Q: The target is a STAS/SEC14 domain-containing protein from Methylomonas: MERFRLSFCNAIKLDDDLAEFVVDEGVEFNLARVEEYHAWIVAHLQSPYLLLVHKVNAYHYDFASQTALGTLPGIKAAAFVVYSHISELTTQVMLSMPRDADWVYRIFNNRDDALIWLGTQRECHAQAVSLEGKF

The starting nanobody, numbered sequentially, is: EVQLVESGGGLVQPGGSLTLSCAASGSTSGILAMAWYRQAPGKKRELVAGIISSGETLYMDSVKGRFTISRDNAKNSVYLQMNSLRAEDTAVYYCAAGVETPEGNKNYWGQGTLVTVSS

All structures and binding outcomes here are computed predictions, with no measurements behind them.

What does L58T+G98A do to the binder?

A: It is predicted to diminish binding. Binder Leu58 in CDR2 rests against target Phe63 and Met97, while Gly98 in CDR3 grazes target Ser96 and Pro98. Threonine may cover that greasy patch less well, but the candidate has no reliable placement to check. The start remains the incumbent.

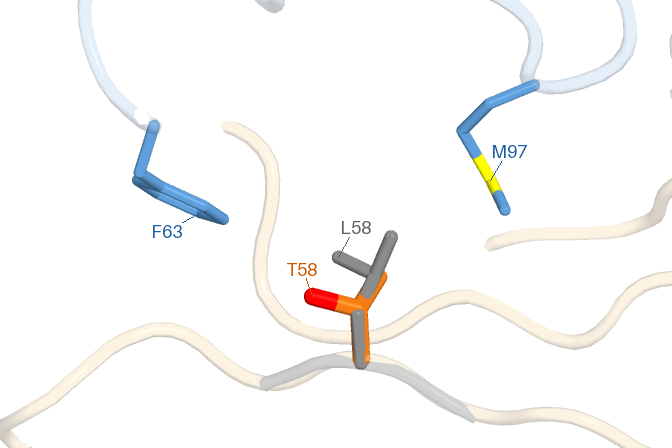
L58T is overlaid on the earlier pose, with the old side chain gray, the new one orange, and target Phe63 and Met97 blue. Only one of the repeated predictions is pictured each time, with dashes for its possible hydrogen bonds; only those that persist from model to model count as bonds in the text.

Q: How about I52V+N105H?

A: Predicted binding is about level, so neither mutation is kept. Binder Val52 settles against target Met97, which isoleucine only brushed. Binder His105 preserves asparagine's backbone pairing and packing with target Tyr105, which may explain the tolerance.

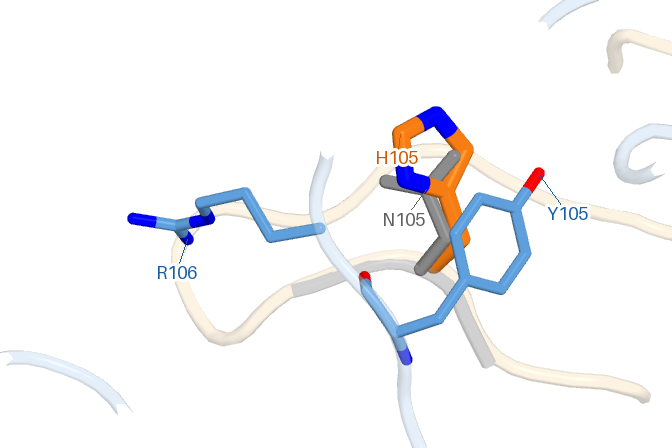
N105H appears beside target Tyr105 and Arg106.

Q: And E103D+K106T, in CDR3?

A: This candidate is predicted to bind far better and becomes the incumbent. Binder Lys106 lay against target Val104, whereas threonine hydrogen-bonds to the backbone of target Trp103. Binder position 103 keeps its backbone bond to target Trp117 but loses the one to Gln121. The threonine may anchor the loop to the target's strand, though neither mutation is tested alone.

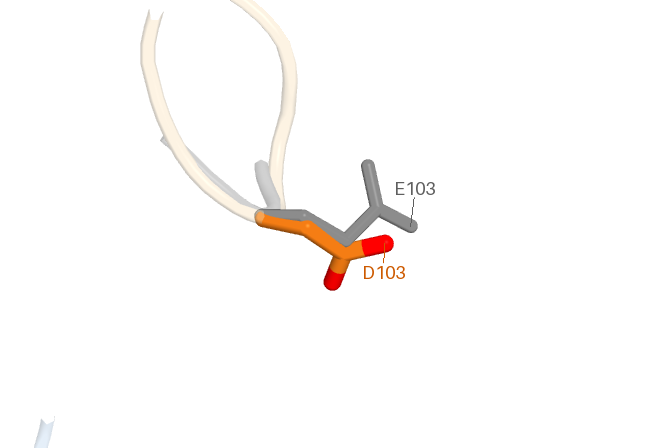
E103D is shown with no target residue near enough to draw.

Q: What comes of G50L+G104V?

A: It is far inferior by the score. Binder Gly50 lies just beside target Met97, and binder Gly104 skims target Val104, Tyr105, Arg106 and Trp117. The new complex is uncertain, so crowding or lost glycine flexibility is only a guess.

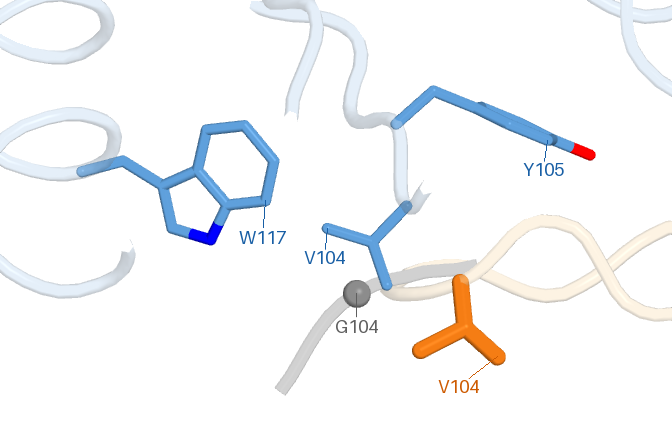
G104V is drawn with target Val104, Tyr105 and Trp117.

Q: What about G50K+N105L?

A: By the model, it is much less likely to bind, and no dependable arrangement emerges. Leucine cannot reproduce the side-chain hydrogen bond from binder Asn105 to target Tyr105, and lysine would bring bulk and charge near target Met97. Either could matter.

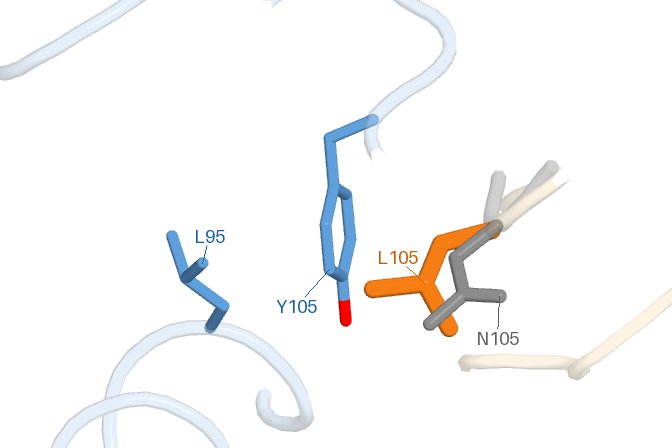
N105L is superimposed on the earlier pose near target Leu95 and Tyr105.

Q: How does L58I+G98Y fare?

A: The pair is predicted to diminish binding sharply, leaving the new contacts unresolved. Isoleucine's branching might disturb the fit of binder position 58 on target Met97, or tyrosine's rigid ring might not fit where glycine approached target Ser96 and Pro98.

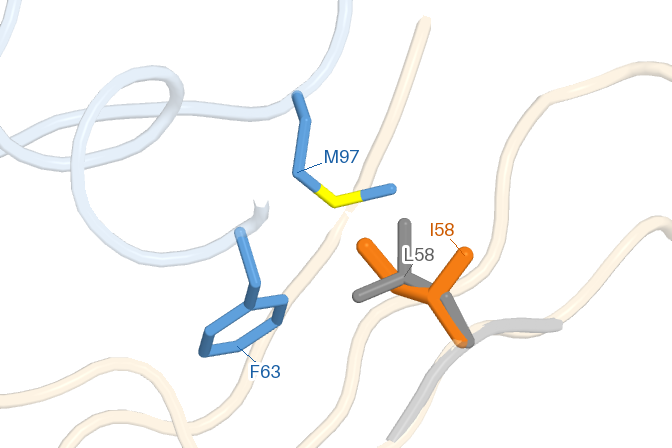
L58I is laid onto the earlier pose beside target Phe63 and Met97.

Q: What happens with L58G+N105H+T106K?

A: This is predicted to bind far worse. Binder Gly58 gives up leucine's packing on target Met97 and hardly reaches Phe63. Binder Lys106 loses threonine's bond to target Trp103, and binder Asp103 releases target Trp117. These losses seem to outweigh new contacts from binder His105 to target Ser96 and from binder Ile52 to target Met97.

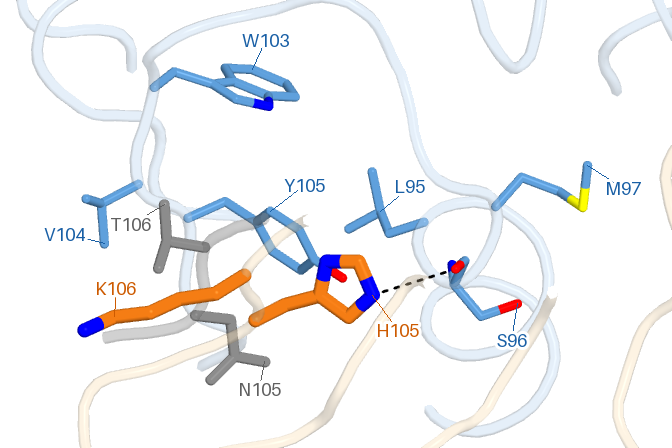
N105H+T106K is shown among target Ser96, Trp103, Val104 and Tyr105.

Q: And two serines, A33S+T106S?

A: The score rates them far inferior. Binder Ala33 in CDR1 nestles against target Ser96 and Met97, and serine trades that for a hydrogen bond to the Ser96 backbone. Binder Ser106 only grazes target Trp103 and Val104, without threonine's bond. A hydroxyl alone apparently isn't enough there; threonine's methyl may help orient it.

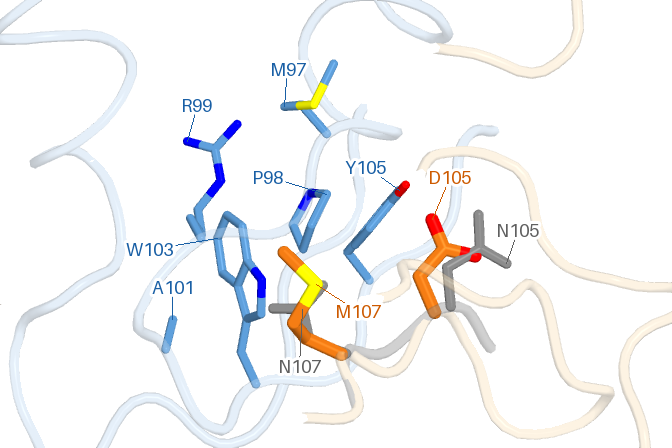
A33S appears with target Ser96, Met97 and Pro98.

Q: What does N105D+N107M do?

A: It makes binding much less likely, by the model, and yields no trustworthy structure. In the incumbent, binder Asn105 bonds to target Tyr105, while binder Asn107 touches target Pro98 and bonds to the Arg99 backbone. Neither replacement side chain can donate a hydrogen bond, which may be the cost.

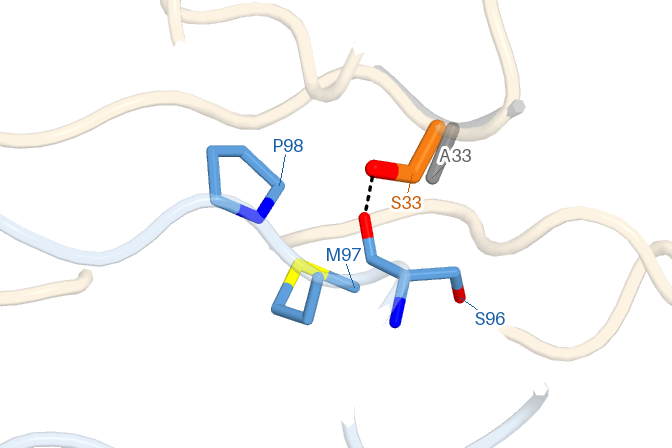
N105D+N107M is overlaid on the earlier pose near target Pro98, Arg99, Ala101 and Tyr105.

Q: How about G98Q+G104R+T106K?

A: Together they are predicted to boost binding, and this becomes the incumbent. Where glycine scarcely made contact, binder Gln98 hydrogen-bonds to target Tyr105 and the backbones of Leu95, Ser96 and Met97, and presses against Ser96 and Pro98. Binder Arg104 bonds to the backbone of target Asp102 and lies against that residue and target Val104. Binder Lys106 also meets Asp102, in place of threonine's bond to target Trp103.

Nearby, binder Asn105 switches its backbone pairing from target Tyr105 to Trp103. Binder Tyr37 and Asn107 gain bonds to target Thr67 and Asp102 respectively, while binder Leu32 eases off target Ser96 and binder Asp103 leaves target Trp117. Glutamine's flexible amide plausibly suits the exposed backbone, and positive charges the aspartate, but their separate shares are unknown.

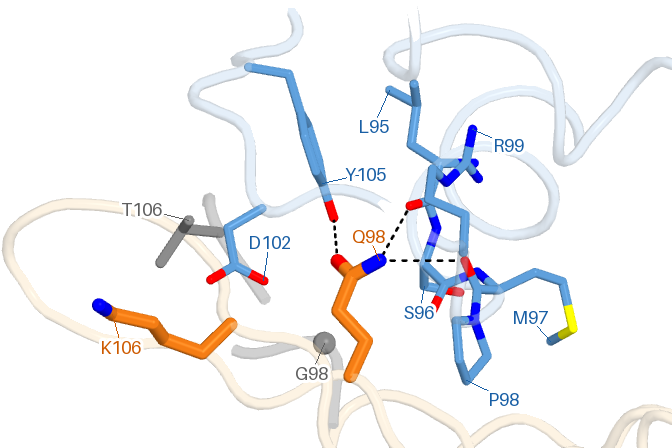
G98Q+T106K is drawn with target Leu95, Ser96, Met97, Pro98, Asp102 and Tyr105.

Q: What follows from A96F+N105Y?

A: Far worse binding is predicted, with no convincing docking. Binder Ala96 sits against target Pro98, and binder Asn105 bonds to target Trp103 and Tyr105. These large rings may need more room than either site offers.

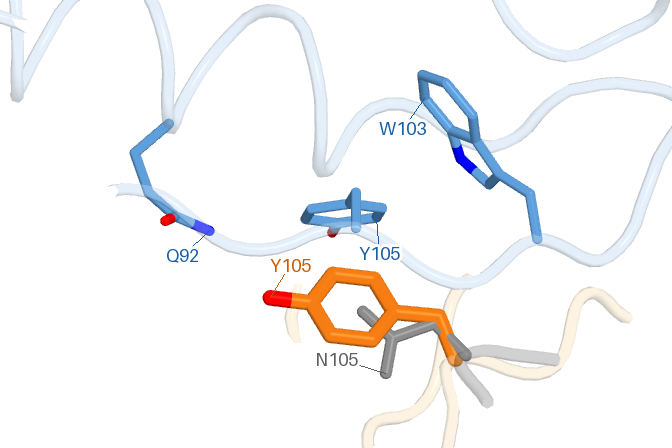
N105Y is superimposed on the earlier pose beside target Gln92, Trp103 and Tyr105.

Q: And Y59D+R104K?

A: That candidate is far inferior by the score, and its placement is unclear. Lysine keeps the charge of binder Arg104 but may not reproduce its hold on target Asp102 and Val104. Binder Tyr59 only brushes target Phe63, so contacts say little about its role.

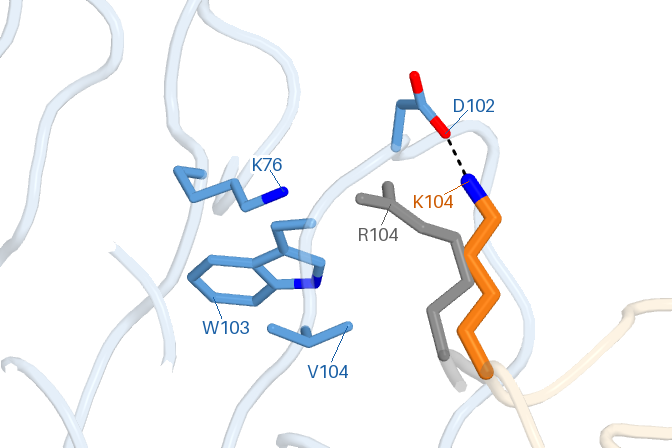
R104K appears among target Lys76, Asp102, Trp103 and Val104.

Q: What about Y59E+N107Y?

A: It is predicted to diminish binding greatly, again without a credible complex. Binder Asn107 bonds to target Arg99, Ala101 and Asp102, a network that tyrosine probably cannot maintain. Replacing binder Tyr59 with an acid near target Phe63 may also contribute.

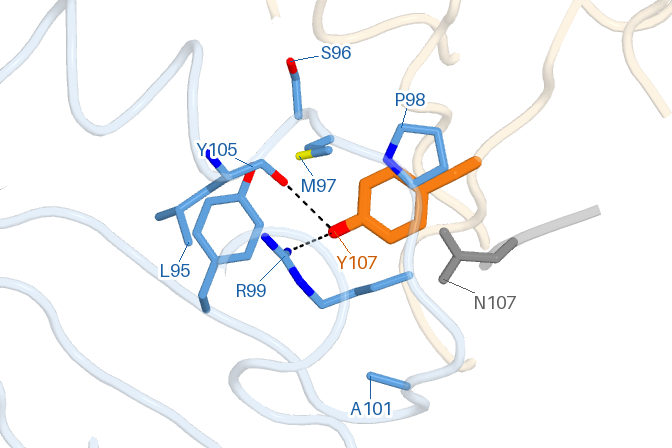
N107Y is shown near target Pro98, Arg99 and Ala101.

Q: How does A96Y+A97M turn out?

A: The model finds it much less likely to bind and cannot place it reliably. Binder Ala96 contacts target Pro98, which binder Ala97 just reaches. As with A96F, bulk may crowd the proline, although both candidates carry a second mutation.

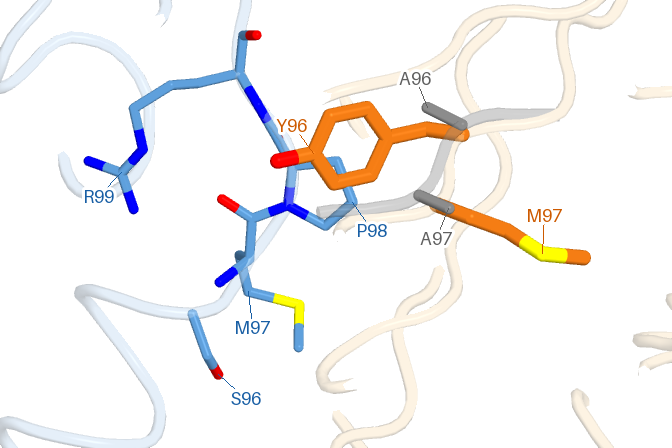
A96Y+A97M is laid onto the earlier pose with target Ser96, Met97, Pro98 and Arg99.

Q: What is the effect of Q98A+R104G?

A: The nanobody is predicted to bind far worse, and it sits differently on the target. Binder Ala98 retains packing on target Ser96 but none of glutamine's hydrogen bonds. Binder Gly104 loses target Asp102 and merely skims Val104. This supports the value of the glutamine and arginine as a pair.

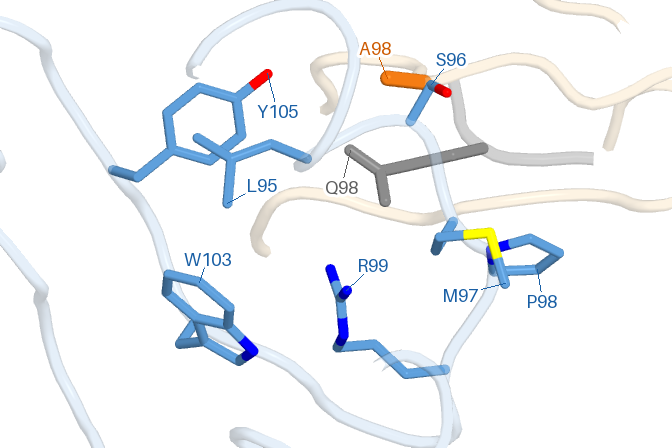
Q98A is drawn with target Leu95, Ser96, Met97, Pro98 and Tyr105.

Q: And L32V+N105H?

A: This pair is predicted to bind better and is kept. Binder Val32 rests on target Ser96, which leucine was only grazing. Binder His105 retains backbone pairing with target Trp103 and packing on Tyr105, but drops the hydrogen bond to that tyrosine. Binder Trp109 gains contact with target Asp100, while binder Ala33 and Arg104 lose packing on target Met97 and Asp102 respectively. The closer valine may help, but neither mutation is isolated.

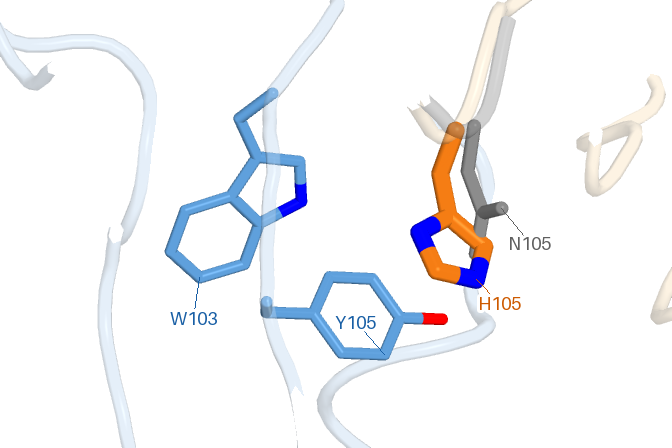
N105H appears beside target Trp103 and Tyr105.

Q: Which design is best overall?

A: That last candidate, which is far superior to the start by the score and has a confidently modelled interface. It carries L32V+G98Q+E103D+G104R+N105H, with binder Lys106 restored: EVQLVESGGGLVQPGGSLTLSCAASGSTSGIVAMAWYRQAPGKKRELVAGIISSGETLYMDSVKGRFTISRDNAKNSVYLQMNSLRAEDTAVYYCAAQVETPDRHKNYWGQGTLVTVSS

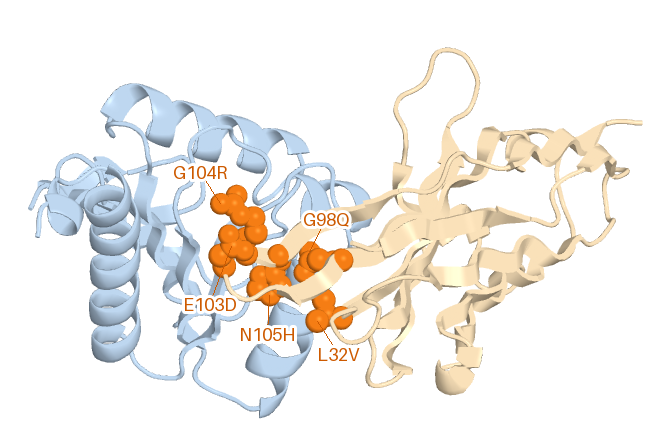
The whole complex shows the target in pale blue, the binder in pale orange, and side chains differing from the start as orange spheres.

Q: What does this target want from a binder?

A: The predictions favor a snug seat for target Pro98, formed by binder Ala35, Tyr37 and Ala96, and hydrophobic cover for target Phe63 from binder Leu47, Leu58 and Met60. Compact binder Val32 and Ala33 meet target Ser96, while binder Arg45 forms a salt bridge with target Asp100, and binder Trp109 packs alongside.

In CDR3, they favor amides at 98 and 107 that bond to the target's backbone, arginine at 104, and histidine or asparagine at 105 against target Tyr105. Binder position 106 appears to depend on context, with threonine suiting the earlier loop and lysine accompanying Gln98 and Arg104.

They disfavor bulk at binder positions 50 and 96, acids at 59, and replacing Leu58 or Asn107. Those cautions all come from combined mutations, so each is an inference.